The target was a Phage_TAC_7 domain-containing protein from Laribacter. Its binding site was mostly helical, mixing acidic side chains with exposed hydrophobic ones, and extended into a loop near the C-terminus.

Target sequence: MNEIVITLKKPVQLNGITVNQLRMREPTLGDQLDVNQLAKNNEEREIMMLSRLCDCAHTDLRALTLRDYAALQDAFFRLAADEPAGKNLVDSGAAAGS

The binder was a 92-residue minibinder that met this site with two helices and their flanking loops.

Starting sequence: NSLLGFSDQQAFRKIQNATLRRLRRTFRNAKRRYRRVKREGASKAEIADAREDLQIAGKRLMIRLKMFMPDEPGAAEEIEETEEQVESLIAQ

Predicted complex (target, then binder):
């Protein structure tokens, strides 16, 4: 069972509860099929997928900083590609921004 | 019946475009580095590191297009070109 825990630099509220972590599970074929059928465009497809994998409402993700949102994007790549631990090109880009 | 309101949609499109630009830039730089280290006869470790970075950068770009942007004009072509470029460079 693969998942990644994303530690947020700025805590957010999920269902009225303040959290400093999001848990992202590995996407399944069913997730992709559902999102592809339900989403009306690329913007909706991405936010719908990420919120499904983190088991939250897409509106909850509005409170993420752009830096924390980028960390979610990176976690998705690592889970979908089954990348080795410790190799992270998004971390290289994010580190350049800090 | 949109999941995102108009202003949210526009803001999120900018985020998506920035991510795609970054992935394209990272892939381009990984290709350039790999060509350079191979041409210059760098150490085995440096060549292997550059090869791994190239493969990861290419895969991330292809996954982004395939899973989040499948309907964009040119996405299928860019996916195929990216895969071919990685394979061609590594085979040299």
């Amino acid at each position: 069972m693969n998942e990644i825990v994303i530690t947020l630099k700025k805590p957010v509220q999920l269902n009225g509860i303040t959290v400093n972590q999001l848990r992202m599970r590995e996407p399944t074929l069913g997730d992709q099929l559902d999102v592809n059928q339900l989403a009306k465009n690329n913007e909706e497809r991405e936010i719908m997928m990420l919120s499904r994998l983190c088991d939250c409402a897409h509106t909850d993700l509005r409170a993420l900083t752009l830096r924390d949102y980028a960390a979610l994007q990176d976690a998705f790549f690592r889970l979908a590609a089954d990348e080795p631990a410790g190799k992270n090109l998004v971390d290289s880009g994010a580190a350049a921004g800090s | 019946n949109s999941l995102l309101g108009f202003s949210d949609q526009q803001a999120f499109r900018k985020i998506q475009n920035a991510t795609l630009r970054r992935l394209r830039r990272t892939f381009r730089n990984a290709k350039r580095r790999y060509r350079r280290v191979k041409r210059e006869g760098a150490s085995k470790a440096e060549i292997a590191d550059a090869r791994e970075d190239l493969q990861i950068a290419g895969k991330r770009l292809m996954i982004r297009l395939k899973m989040f942007m499948p309907d964009e004009p040119g996405a299928a072509e860019e996916i195929e070109e990216t895969e071919e470029q990685v394979e061609s460079l590594i085979a040299q």

Nothing was measured in the lab: all structures and binding effects were computational predictions. Each mutant was built from, and compared with, the best design so far, initially the starting sequence.

Given R13→M and M69→R, the first mutant was expected to bind far more weakly than the start. On the binder's first helix, methionine still lay against target E43 but could not keep arginine's salt bridge to it. In the loop after the second helix, R69 pressed against target N42, which M69 had only grazed. Binder Q16 also lost its hydrogen bond to target E46. Either mutation could have been responsible.

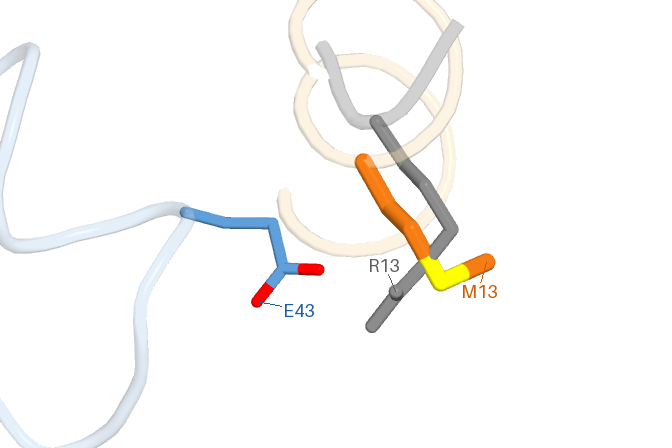
R13→M beside target E43, with the old side chain gray, the new one orange and the target blue. The close-ups each come from a single predicted structure, whose polar contacts are dashed; some don't hold up in repeat predictions, and the text doesn't count them.

Together, Q16→R and R60→F reduced predicted binding. Position 16 traded hydrogen bonds to target E46 and the N42 backbone for a salt bridge to E43. On the second helix, phenylalanine lay against target F77, R78 and A81 but gave up R60's salt bridges to target D74 and E83. The new contacts apparently did not repay the lost polar ones.

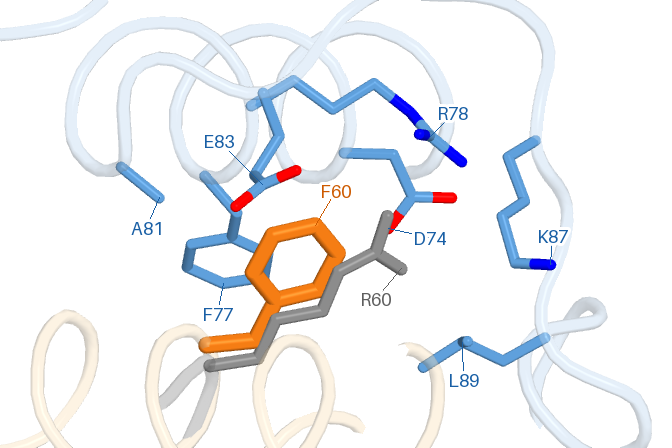
R60→F among target D74, F77, R78, A81 and E83.

With L3→N, the binder's affinity was predicted to fall. In the N-terminal loop, leucine had nestled against target E44, M48 and H58. Asparagine kept only the backbone hydrogen bond to E44, suggesting that this patch needed a hydrophobic side chain.

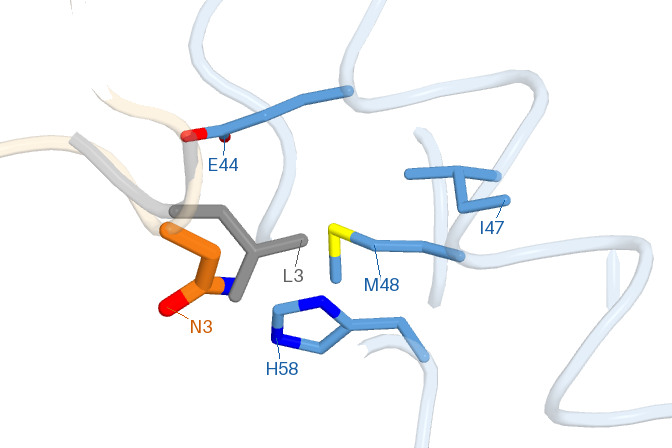
L3→N near target E44, M48 and H58.

For the mutant with T19→I and L23→R, modelled binding stayed about the same. These first-helix changes removed a hydrogen bond to target Q73 and hydrophobic contact with target F77, respectively. Binder R64 picked up its own hydrogen bond to Q73, which may have compensated. Neither mutation was kept.

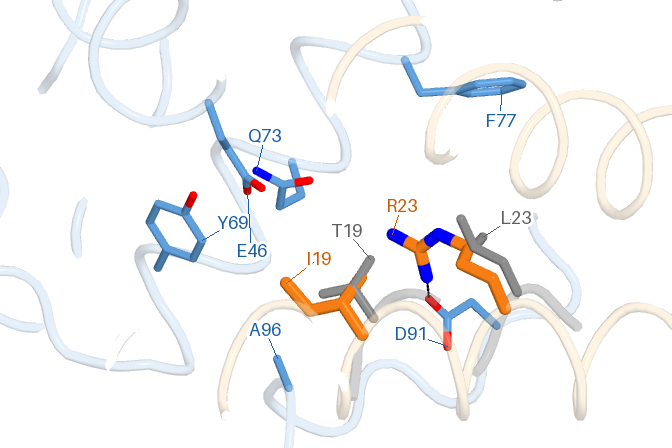
T19→I and L23→R near target Y69, Q73 and F77.

The prediction for L3→S put binding sharply down. Like asparagine, serine preserved the backbone hydrogen bond but lost the packing against target E44, M48 and H58. Being smaller still, it probably left more of the patch uncovered.

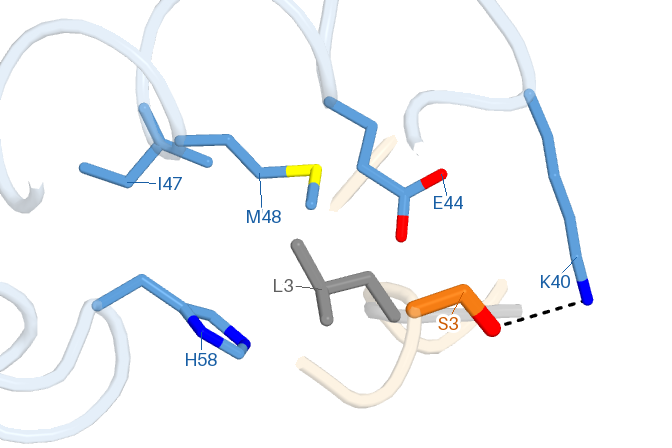
L3→S near target E44, M48 and H58.

After E52→W and F68→W, the binder was predicted to hold much more loosely. On the second helix, E52 had only skimmed target P84 and K87, whereas F68 had sat among target E46, M49, L50 and F76. Tryptophan may have been too bulky there, but the mutant could not be placed reliably on the target, leaving the cause uncertain.

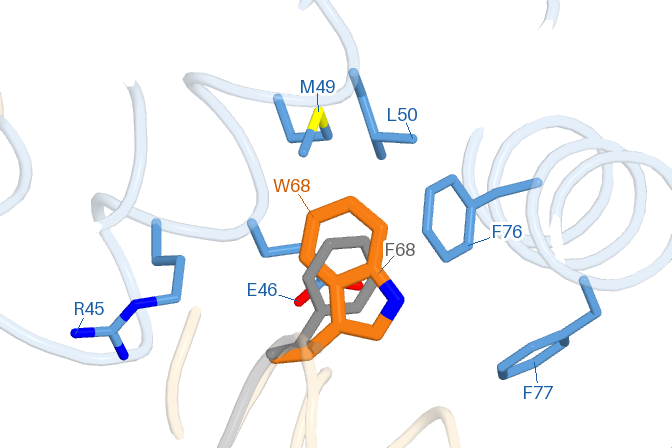
F68→W with target E46, M49, L50 and F76.

Given D8→T and T26→M, the mutant was expected to fall short of the best design so far. On the first helix, D8 had formed a salt bridge with target R62, which neutral threonine could not do, and T26 had rested against target L89. Neither replacement found a lasting partner, so either loss could have mattered.

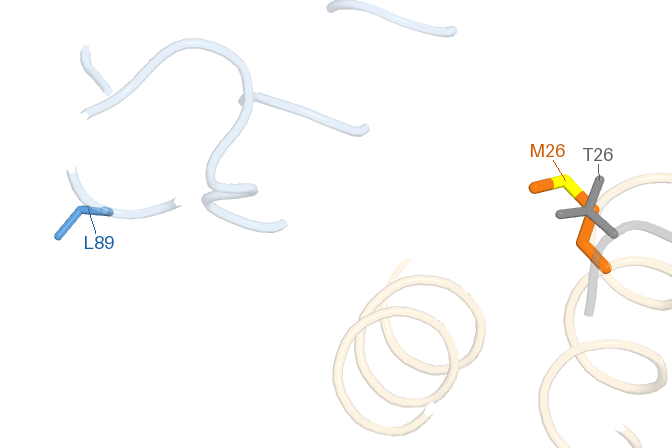
T26→M beside target L89.

On its own, R13→Y weakened computed binding. Tyrosine only brushed target E43, with no positive charge to pair with it, and binder Q16 again lost its hydrogen bond to target E46. The cost may have come from that neighboring disturbance as well as the missing salt bridge.

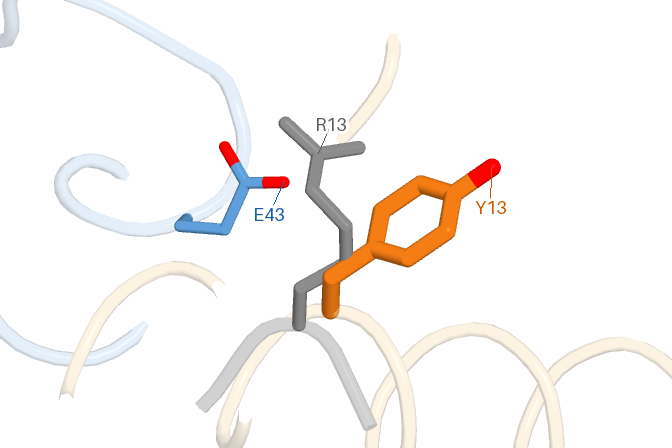
R13→Y beside target E43.

With M69→T in the binder, affinity was expected to drop. Threonine sat more snugly against target N42, but binder Q16 lost its packing there, and binder R60 came near the similarly positive target R78. These indirect shifts may have outweighed the local gain.

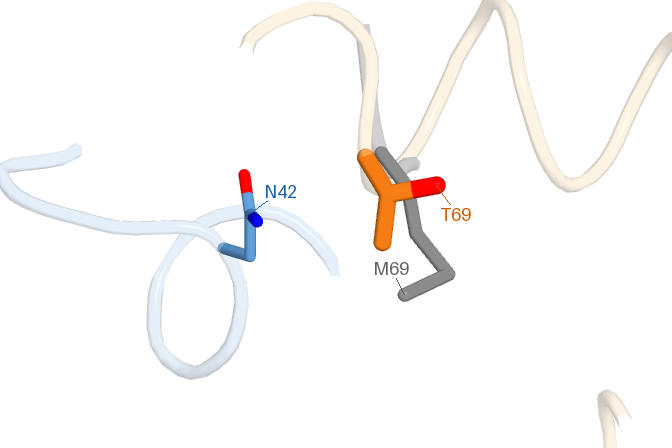
M69→T beside target N42.

For the L4→V mutant, predicted binding deteriorated. Leucine had reached from the N-terminal loop to target E43, while valine made no consistent contact. Both are hydrophobic, so length or shape seemed to matter here.

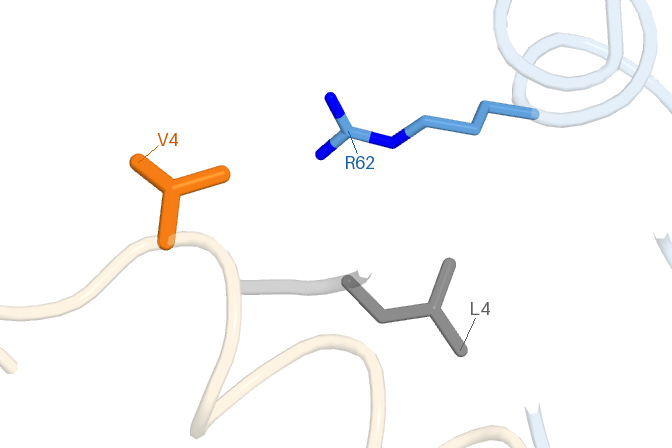
L4→V with target R62, the old binder overlaid on the new pose.

The computed call for F12→M was that binding went up. On the first helix, phenylalanine had touched target E43, E46, I47 and Y69, and methionine retained all but I47. A flexible chain may have fitted this partly polar surface more comfortably than a rigid ring, though the contacts alone did not explain the gain. This mutant became the best design so far.

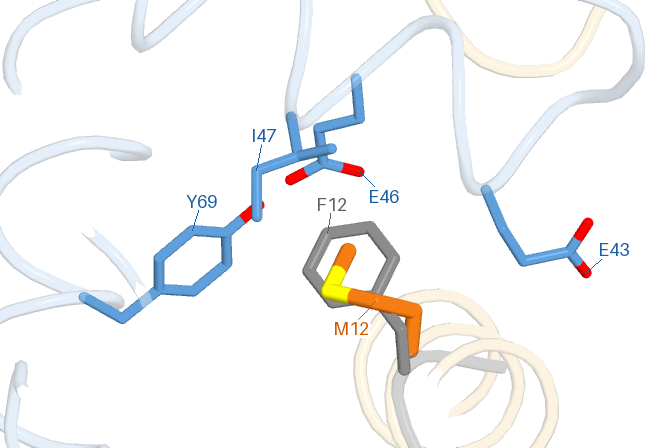
F12→M among target E43, E46, I47 and Y69.

After M12→S and R64→K, the binder was expected to bind far less tightly. Serine hydrogen-bonded to the backbone of target E43 but no longer reached E46 or Y69. On the second helix, lysine preserved arginine's salt bridge to target E46 and its contact with F77. That pointed toward lost bulk at position 12, although neither mutation was tested alone.

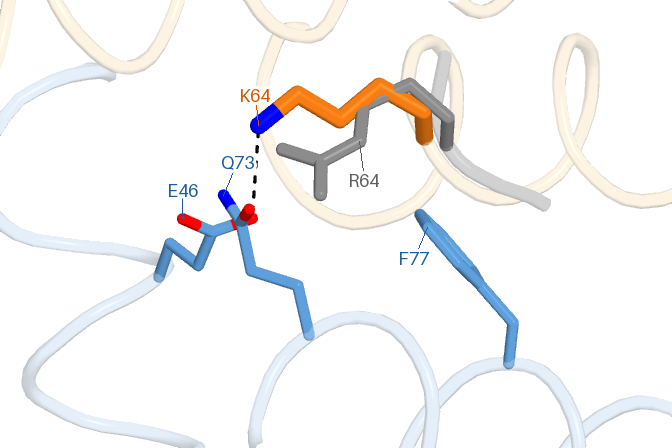
R64→K near target E46, Q73 and F77.

Given N17→L and K66→E, the mutant was expected to surpass the best design so far. Position 17 made no stable target contact in either form, and position 66 only grazed target Q32. Binder R13 even lost its salt bridge to target E43, and binder M67 its backbone hydrogen bond to Q32, so the contacts did not account for the result. Leucine's greater preference for helices may have helped. Both mutations were carried forward.

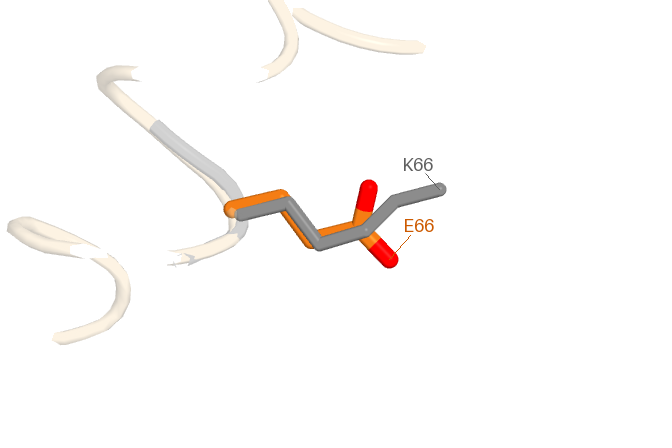
K66→E, with no target residue close enough to draw.

In this updated binder, R64→Y boosted predicted binding. Tyrosine replaced the salt bridge to target E46 with a hydrogen bond and lay against both E46 and F77. An aromatic ring tipped with a hydroxyl plausibly suited a spot between a phenylalanine and a carboxylate. The mutation joined the best design so far.

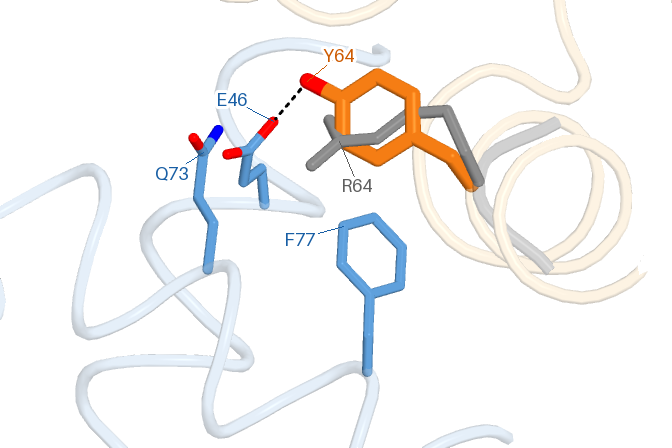
R64→Y near target E46, Q73 and F77.

With L3→I, affinity was predicted to hold roughly steady. Isoleucine covered target E44, M48 and H58 as leucine had, although a backbone hydrogen bond to H58 disappeared. Set beside asparagine and serine, it suggested that hydrophobic bulk counted for more than exact branching. Leucine stayed.

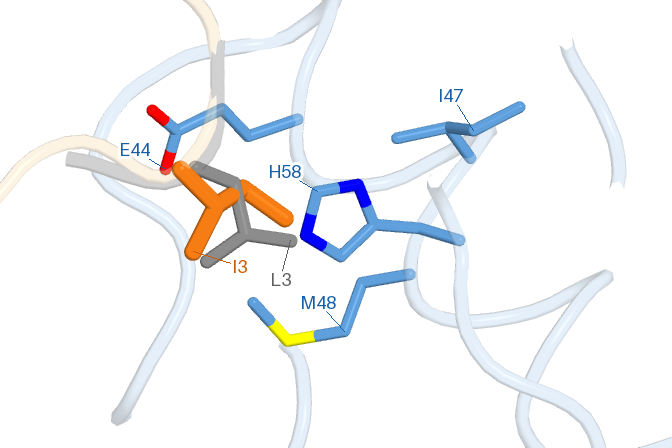
L3→I near target E44, M48 and H58.

For the P70→Q mutant, computed binding was essentially unchanged. In the loop after the second helix, glutamine maintained contact with target R45 and added hydrogen bonds to target N36 and, through its own backbone, N42. Exposed hydrogen bonds compete with water, and losing proline's rigidity may have offset any benefit. Proline was retained.

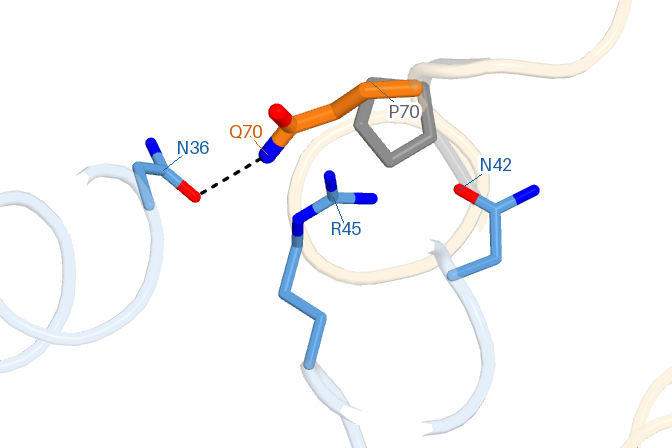
P70→Q near target N36, N42 and R45.

The forecast for D53→M left binding about flat. On the second helix, aspartate had formed a salt bridge with target K87 and touched L89, while methionine simply leaned on K87. Binder D49 also paired with that lysine, perhaps making the bridge dispensable. The mutation was not adopted.

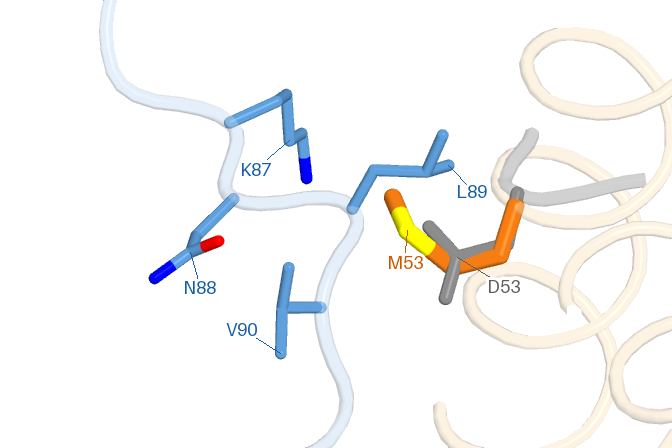
D53→M near target K87 and L89.

After Q16→R and R60→N, the binder's modelled grip was much looser. R16 still touched target N42 but lost glutamine's hydrogen bonds to that residue's backbone and to E46. N60 kept contact with target F77 but lost L89 and the salt bridges to D74 and E83. Both mutants that altered this pair shed the same polar links, though neither separated the two positions.

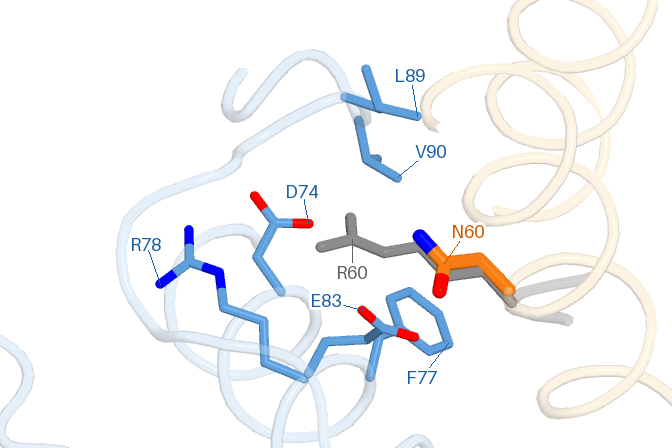
R60→N among target D74, F77, E83 and L89.

The best design overall carried F12→M, N17→L, R64→Y and K66→E. It had a confidently modelled interface and was predicted to bind far better than the start.

Final sequence: NSLLGFSDQQAMRKIQLATLRRLRRTFRNAKRRYRRVKREGASKAEIADAREDLQIAGKRLMIYLEMFMPDEPGAAEEIEETEEQVESLIAQ

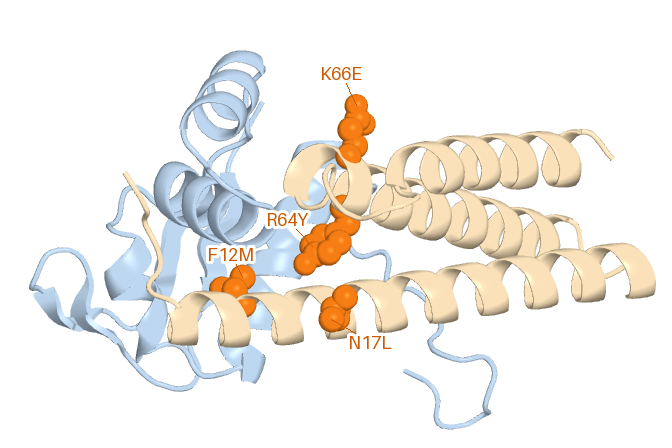
The final complex, with the target pale blue, the binder pale orange and side chains that differ from the start as orange spheres.

Against this target, the predictions favored hydrophobic anchors interspersed with well-placed polar groups. The binder's N-terminal loop did best with leucine or isoleucine at position 3, covering target M48 and H58, and leucine over valine at 4. Around target E46, they preferred methionine at binder position 12 and tyrosine at 64, with binder F68 retained against target M49 and F76. Evidence from paired mutations also supported keeping Q16 for hydrogen bonds to target N42 and E46, R60 for the target's acidic D74 and E83, and D8 opposite target R62. Binder L17 and E66 were favored as a pair, without a clear interface role.

The predictions argued against small polar residues at binder position 3, and probably 12, against tyrosine at 13 or threonine at 69, and against tryptophans at 52 and 68 together. Positions 19, 23, 53 and 70 tolerated the replacements tried, but even extra hydrogen bonds at 70 brought no clear predicted gain.